# Mutating a minibinder against a Pedobacter 2'-5' RNA ligase family protein

One valine on a target helix has three binder helices gathered around it. It belongs to a 2'-5' RNA ligase family protein from Pedobacter, and the site around it includes a nearby tyrosine, some loops and a stretch of beta strand. The starting design is a helical minibinder of 87 residues.

Target sequence: MDDSLILTLKMDKKSQSFFDAKRNAFFPAERNFLEAHLMVFHHLPPTVDTVYFLQQLSFPKFTAEVKGLMKLGRGVAYRIESAELMQLHKVLSKHFFSVLKSQDRQGYRPHVTVQNKVTLKEAELLFGKLTEDFIGFTVGIEGIQVWTYLGGPWRREFEVDFN

Starting binder: DLRAFFRQLRREAKAGGMTPDEIESLAVAPLRSAEYNHRHRHHHSSSSDDDDDDSADSRENTRKMLLLSQKYPSAFRRIVKRWIALQ

The two are predicted to dock like this:
Amino acid sequence: MDDSLILTLKMDKKSQSFFDAKRNAFFPAERNFLEAHLMVFHHLPPTVDTVYFLQQLSFPKFTAEVKGLMKLGRGVAYRIESAELMQLHKVLSKHFFSVLKSQDRQGYRPHVTVQNKVTLKEAELLFGKLTEDFIGFTVGIEGIQVWTYLGGPWRREFEVDFN
Amino acid sequence: DLRAFFRQLRREAKAGGMTPDEIESLAVAPLRSAEYNHRHRHHHSSSSDDDDDDSADSRENTRKMLLLSQKYPSAFRRIVKRWIALQ
């Protein structure tokens, strides 16, 4: 099992707290080892050039829209839409293309998971509940966060603030 | 000239406040993914070879590099920019 770097977006504090509360409410407690997160890449090599590129990354702050819910089969996530996020992902994908694994080379569909590892029926019920009352809202994107994958838990390494 | 680069690396790292051990940890870190993947191939041998310390050393070197990048961000950035340009 090799260490790898994980890249997520840094959400504004209010949004982070909102999604953390949802995750705490709906993710099975005995399997809930992580805060809510907005993934960019699941696996990057922990090399000097990777760390350098991410640390010097310059990008403006932006907002993203939460447009609804999505099914994860055995879970539920909030669906995220942002032209700026898609552009950022495109820039990063071009730079990291030769080192991305298959999971990170697929089409990018940004989301924030609030439930996983439950039964299909439990996920369908939560999806219906959250969808019925859903009103769209925005999330502030303030930077990136870099983590080391430890085989289950994550260790936060550093953040880079957007301008 | 690679020798000149590593002399410069050590000088800049020392000026940035790195200790001798920290300087050497940076100098031996894998720069690129290919370098990292090559070092990890030793664990994919199908033999009953008991060479089990290579991944632990690699993780330790990776952790040291990550700590240096955070402890000395300006020196790290300057050194690594030149290192990449040398390639």

All structures and binding changes here are computed by a model, not measured. Each variant mutates the best binder so far, called the reference, and is compared with it.

## Q70L

Q: Binder Gln70, in helix 3, lies against target Glu157 and Phe158 and hydrogen-bonds to the Glu157 backbone. Does Q70L hurt binding?

A: Yes, predicted binding suffers badly, and the model cannot place the binder reliably. Losing the hydrogen bond may be costly in this particular design. Gln70 stays.

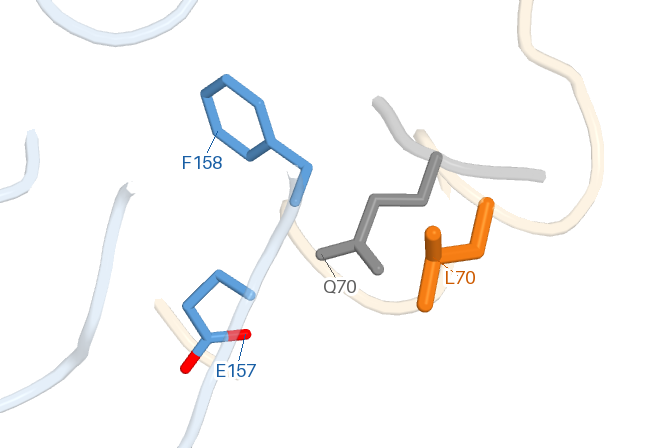
Q70L overlaid on the reference pose, with the old side chain gray, the new one orange, and target Glu157 and Phe158 blue. Throughout, dashed lines are the polar contacts of just the one model drawn; the description keeps to bonds found in a majority of the models.

## R77Q

Q: Binder Arg77, in helix 4, rests on target Tyr52. Does R77Q strengthen the binder's hold?

A: Yes, modelled binding strengthens, making this the reference. Gln77 still touches the tyrosine and adds hydrogen bonds to its backbone and to target Gln55, while binder His40 stops packing against target Asp2. The shorter, neutral amide may suit this helix's polar groups better.

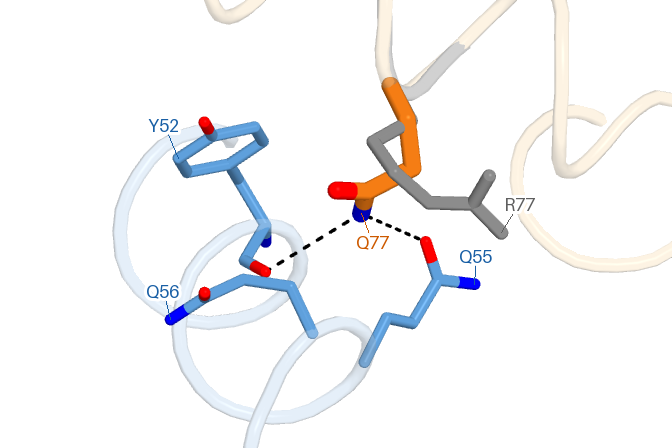
R77Q beside target Tyr52, Gln55 and Gln56.

## F76M

Q: Binder Phe76, in helix 4, contacts target Val48, Val51, Tyr52 and Gln55. Does F76M give better affinity than the reference?

A: No, predicted affinity is far poorer, so Phe76 stays. No dependable complex emerges. A flexible methionine probably cannot cover this patch as a broad, rigid ring does.

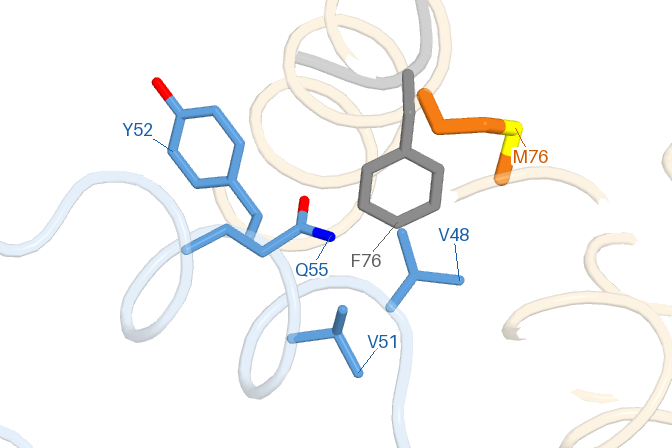
F76M overlaid on the reference pose, with target Val48, Val51, Tyr52 and Gln55.

## W83F

Q: Binder Trp83, in helix 4, leans on target Val48. Would ordering W83F mean giving up some binding?

A: Yes, a great deal by prediction, and Trp83 is kept. The binder's placement becomes uncertain, leaving no contacts to explain why the smaller ring fares poorly here.

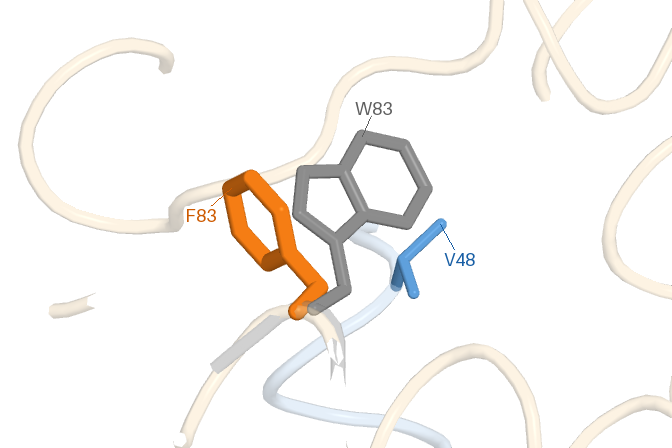
W83F next to target Val48.

## V80H

Q: Binder Val80, in helix 4, sits against target Val48 and Tyr52. Does V80H tighten the grip?

A: No, computed binding gets much weaker, with no trustworthy pose. Histidine is probably too bulky and polar for this hydrophobic spot. Val80 remains.

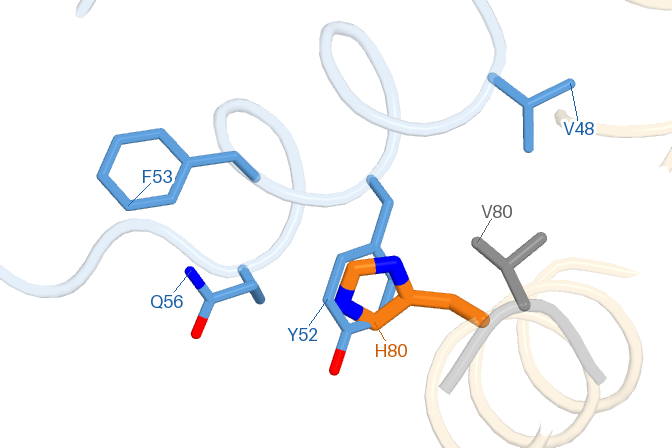
V80H overlaid on the reference pose, with target Val48, Tyr52, Phe53 and Gln56.

## I84V

Q: Binder Ile84, late in helix 4, touches target Asp49 and Tyr52. Does I84V improve on the reference's affinity?

A: No, expected affinity is far poorer, and Ile84 stays. The model finds no convincing arrangement. Valine is just one carbon smaller, which suggests that reach matters here.

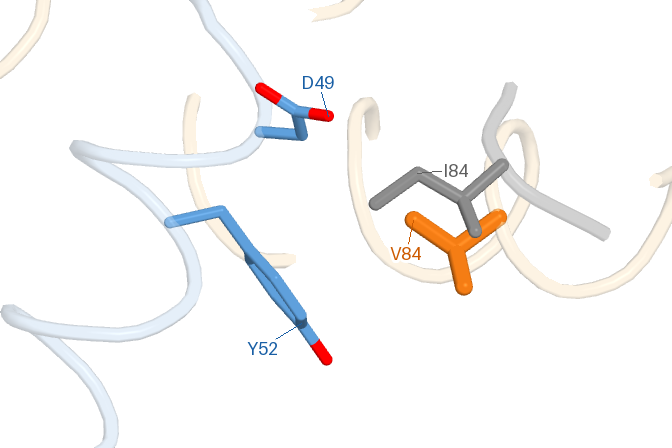
I84V near target Asp49 and Tyr52.

## D54S+S58A+L66I

Q: The binder's loop residue Asp54 has no steady target contact. In helix 3, Ser58 grazes target Asp3, and Leu66 meets target Leu5 and Glu157. Does D54S+S58A+L66I harm binding?

A: No, it is predicted to help, and all three mutations are carried forward. Ile66 meets target Val51, Glu157 and Phe158, while Ser54 and Ala58 add no contacts. Binder Ser69 and Gln77 each lose a hydrogen bond involving backbone, and Phe76 leaves target Gln55. Isoleucine's branching may fit the strand better, but its effect is not isolated.

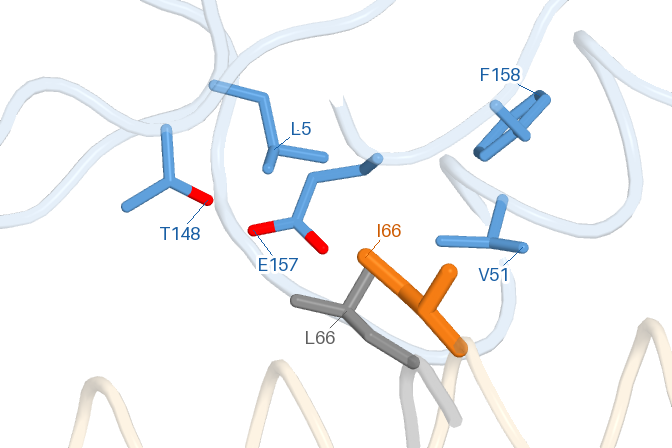
L66I among target Leu5, Val51, Thr148, Glu157 and Phe158.

## R63M+Q70Y

Q: Binder Arg63, in helix 3, forms a salt bridge with target Glu157 and lies against target Arg155 despite their like charges. Binder Gln70 now only brushes target Gln55 and Phe158. Does R63M+Q70Y strengthen binding?

A: No, modelled binding weakens sharply, and the reference stands. The pose is unresolved. Methionine cannot form the salt bridge, but either mutation could be responsible.

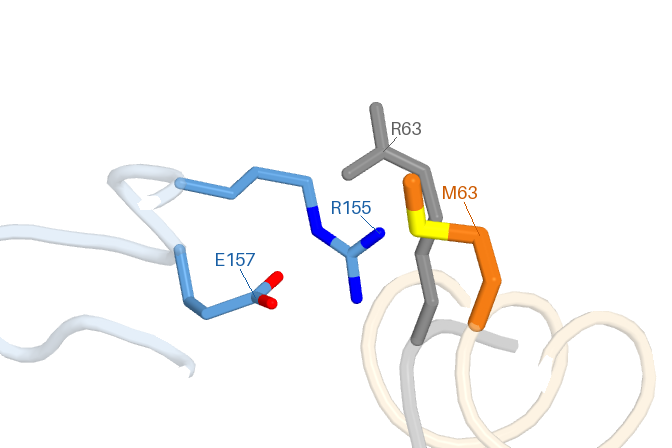
R63M overlaid on the reference pose, with target Arg155 and Glu157.

## A58F+F76K+K81M

Q: Binder Ala58 skims target Asp3, Phe76 covers target Val48, Val51 and Tyr52, and Lys81 in helix 4 also touches that tyrosine. Does A58F+F76K+K81M raise affinity?

A: No, computed affinity is far poorer, and none of these is kept. No reliable pose is found. Putting lysine's charge on a hydrophobic patch is a plausible cause, though the other mutations may contribute.

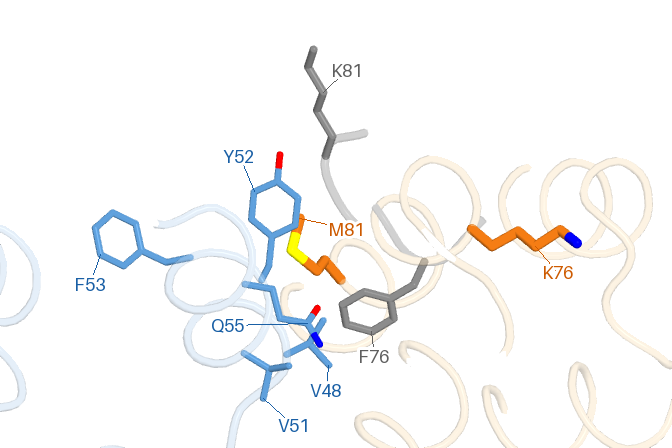
F76K+K81M overlaid on the reference pose, with target Val48, Val51, Tyr52, Phe53 and Gln55.

## R63K

Q: Binder Arg63 still lies along target Arg155 and pairs with target Glu157. Does R63K hurt binding?

A: Yes, predicted binding suffers heavily, with no settled placement, so Arg63 stays. Lysine keeps the charge, so this reference may depend on arginine's length or flat tip.

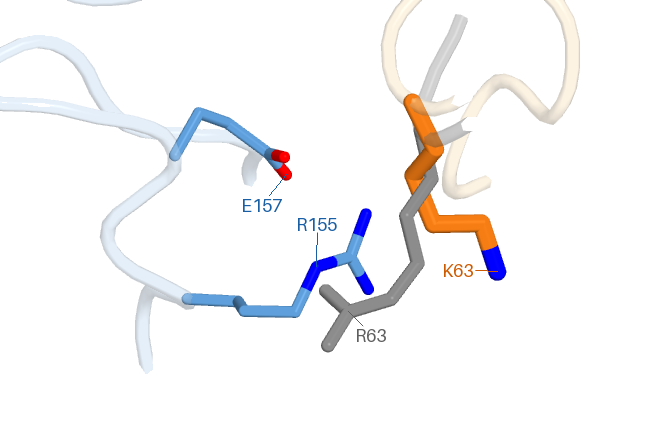
R63K beside target Arg155 and Glu157.

## E35R+Q70L

Q: Binder Glu35, in helix 2, has no lasting target contact, and Gln70 hardly reaches target Gln55 and Phe158. Does E35R+Q70L strengthen the hold?

A: Yes, modelled binding is stronger, and the pair joins the reference. Leu70 settles against target Phe158, while Arg35 has no steady partner. Binder Ser33 gains target Thr47 and a hydrogen bond to the Val48 backbone, and Tyr36 gains target Pro45. Binder Pro30 and Leu31 lose contacts in that region.

Q70L alone was very unfavorable earlier, when glutamine had a hydrogen bond to lose. That difference, or E35R, could explain the reversal.

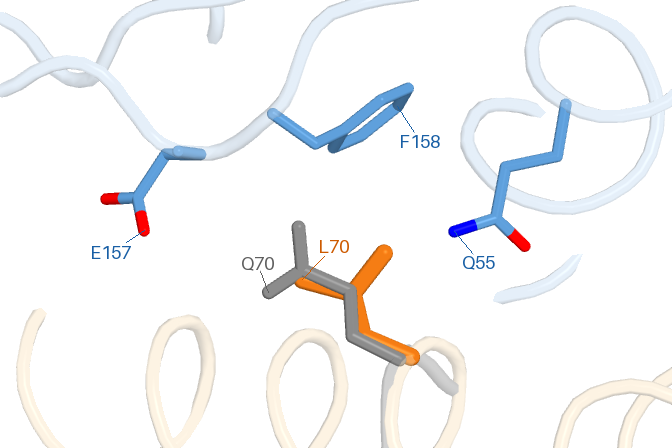
Q70L with target Gln55, Glu157 and Phe158.

## D1S

Q: Asp1, at the binder's N terminus, makes no steady target contact. Does D1S give better affinity than the reference?

A: No, predicted affinity is far poorer, and Asp1 stays. Ser1 also lacks a partner. Binder Arg59 loses target Thr148 and Ile84 loses target Asp49, but nothing at the mutated position explains the drop.

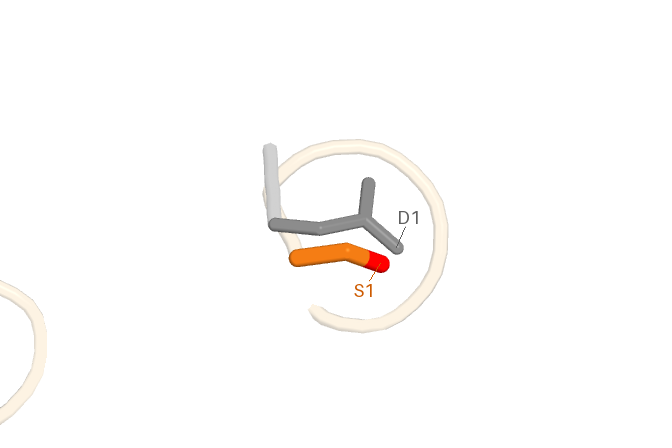
D1S, with no target residue close enough to draw.

## P30I

Q: Binder Pro30, in helix 2, now only grazes target Val48. Would ordering P30I cost any binding?

A: No, it helps in the model and becomes the reference. Ile30 packs against Val48. Binder Asn37 and Gln77 gain hydrogen bonds to target Asp49 and Gln56 respectively, while Met65 loses target Val51. A larger hydrophobic side chain probably reaches the valine better, and removing proline may relax the helix.

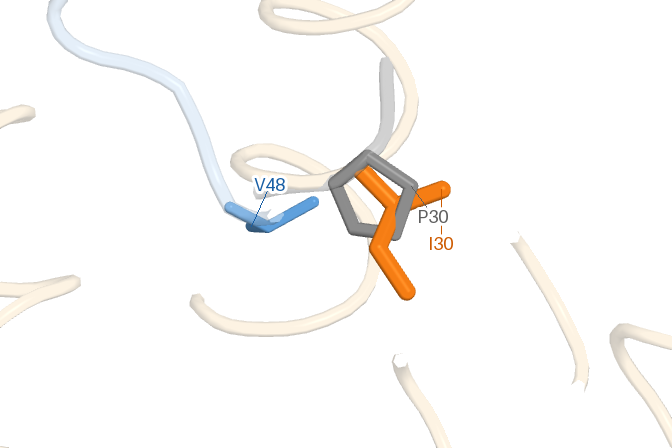
P30I next to target Val48.

## N37G+D53N+I66Y

Q: Binder Asn37, in helix 2, hydrogen-bonds to target Asp49, loop residue Asp53 has no steady partner, and Ile66 rests on target Glu157 and Phe158. Does N37G+D53N+I66Y strengthen binding?

A: No, computed binding gets much weaker, and the reference stands. The binder shifts, with Tyr66 touching target Gln55 and Phe158 and hydrogen-bonding to the Glu159 backbone. Binder Thr62 trades target Asp3 and Pro46 for Leu5 and Glu157. Neither Gly37 nor Asn53 engages the target. Tyrosine's bulk or the lost Asn37 bond may be to blame.

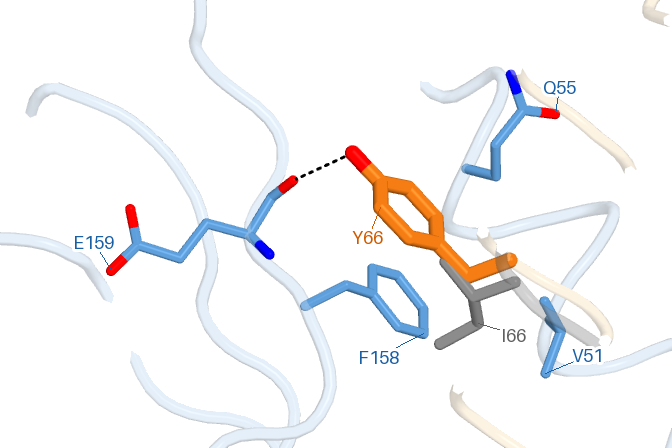
I66Y with the old binder overlaid on the new pose, near target Val51, Gln55, Phe158 and Glu159.

## D1S+Q77R

Q: Binder Asp1 has no steady partner, while Gln77 touches target Tyr52 and hydrogen-bonds to target Gln56. Does D1S+Q77R improve affinity?

A: No, predicted affinity is about equal, so the reference is unchanged. Arg77 keeps the tyrosine contact without the hydrogen bond, Ser1 stays free, and binder Met65 regains target Val51. Ser1 and Arg77 each fared worse than their alternatives earlier, so their effects appear to depend on the surrounding sequence.

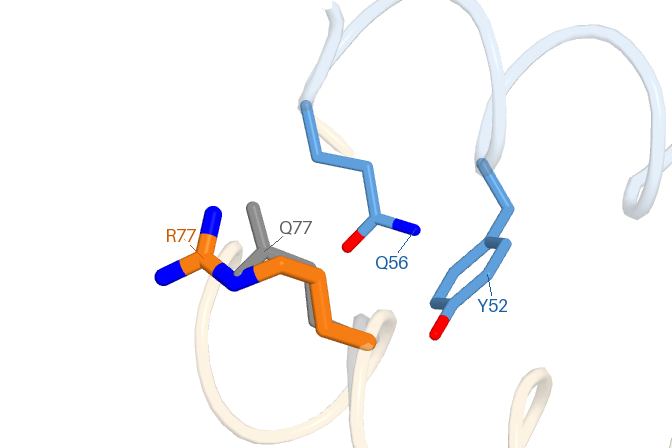
Q77R beside target Tyr52 and Gln56.

## I30V+Y36L+A58H

Q: Binder Ile30 contacts target Val48, Tyr36 in helix 2 covers target Pro45, Pro46 and Thr47, and Ala58 brushes target Asp3. Does I30V+Y36L+A58H hurt binding?

A: No, it is essentially neutral in the model and is not adopted. Val30 holds its contact, Leu36 keeps Pro46 and Thr47, and His58 skims target Asp2 and Asp3. Binder Arg32 gains a salt bridge to target Asp3 and Met65 regains target Val51, perhaps offsetting the smaller side chains at 30 and 36.

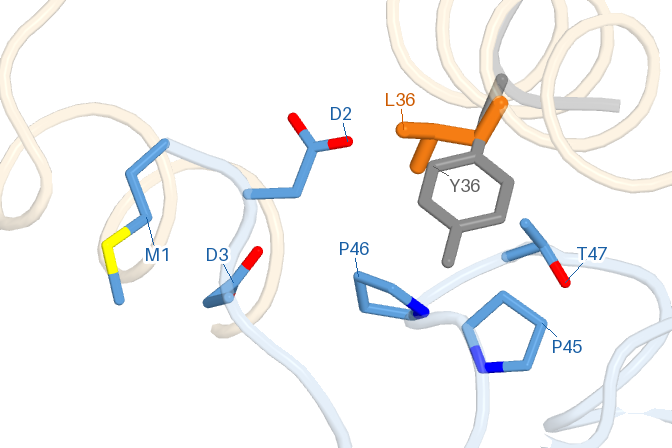
Y36L with target Met1, Asp2, Asp3, Pro45, Pro46 and Thr47.

## W83F

Q: Binder Trp83 still leans on target Val48. Does W83F strengthen the current reference's hold?

A: No, predicted binding stays roughly where it was, and Trp83 remains. Phe83 reaches the same valine, and binder Met65 regains target Val51. The mutations adopted since the earlier W83F variant may make the smaller ring tolerable.

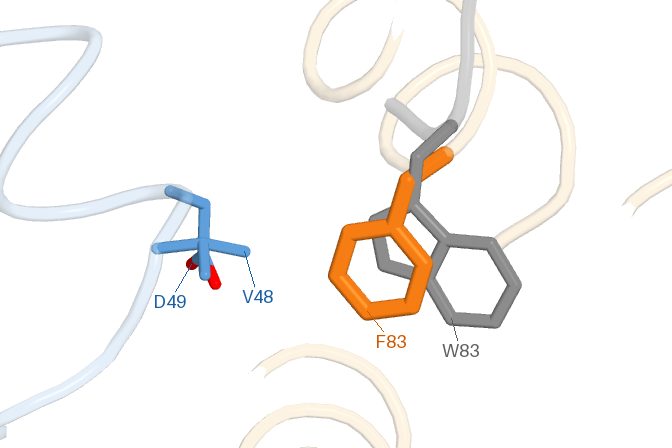
W83F near target Val48 and Asp49.

## I30M+D51P+R63K

Q: Binder Ile30 touches target Val48, and the binder's loop residue Asp51 sits near the like-charged target Asp2. Binder Arg63 lies against target Arg155, now without its salt bridge. Does I30M+D51P+R63K give better affinity?

A: No, computed affinity is about equal, and the reference holds. Met30 and Lys63 keep the same partners, Pro51 grazes Asp2, and the backbone of binder Arg59 gains a hydrogen bond to Arg155. Lysine may be acceptable with no salt bridge at stake, or the other mutations may compensate.

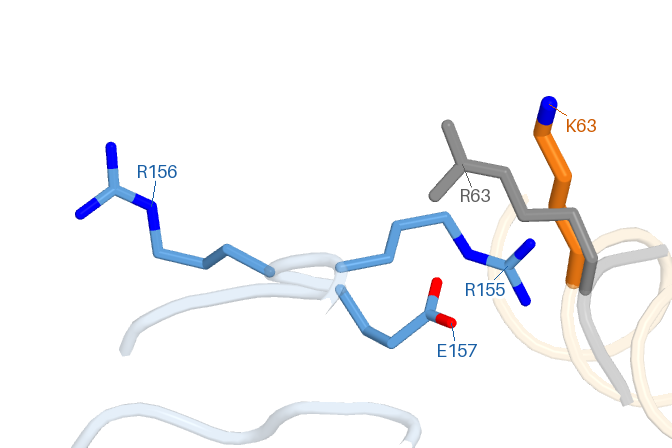
R63K with target Arg155, Arg156 and Glu157.

## P30I+E35R+D54S+S58A+L66I+Q70L+R77Q

The best design carries these seven mutations. Its interface is modelled with confidence, and its predicted binding is far better than the starting binder's.

Final binder: DLRAFFRQLRREAKAGGMTPDEIESLAVAILRSARYNHRHRHHHSSSSDDDDDSSADARENTRKMILLSLKYPSAFQRIVKRWIALQ

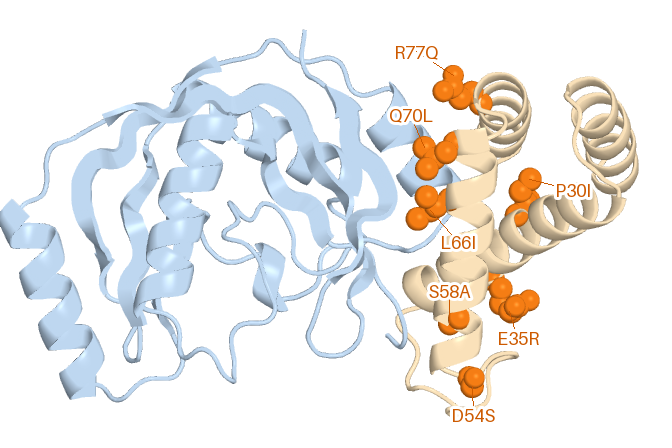
The final complex, with the target pale blue, the binder pale orange and the mutated side chains as orange spheres.

## What this target wants from a binder

The predictions favor hydrophobic cover over target Val48, Val51 and Tyr52. On the binder, that means an aromatic Phe76, a compact Val80, the full reach of Ile84 and a ring at 83, where tryptophan is safer. Position 30 prefers isoleucine to proline, with valine and methionine tolerated in combinations.

At target Glu157 and Phe158, the favored design uses aliphatic Ile66 and Leu70, although both arrived alongside other mutations. Binder Tyr36 covers the target's proline loop, and arginine is the safer choice at binder position 63. Around the edge, binder Ser33, Asn37, Ser69 and Gln77 supply neutral hydrogen-bonding groups.

The predictions argue against methionine at 76, histidine at 80 and valine at 84, and less directly against lysine at 76 or tyrosine at 66. Several mutations fare differently as the sequence around them changes, so each is worth rechecking in the design that will carry it.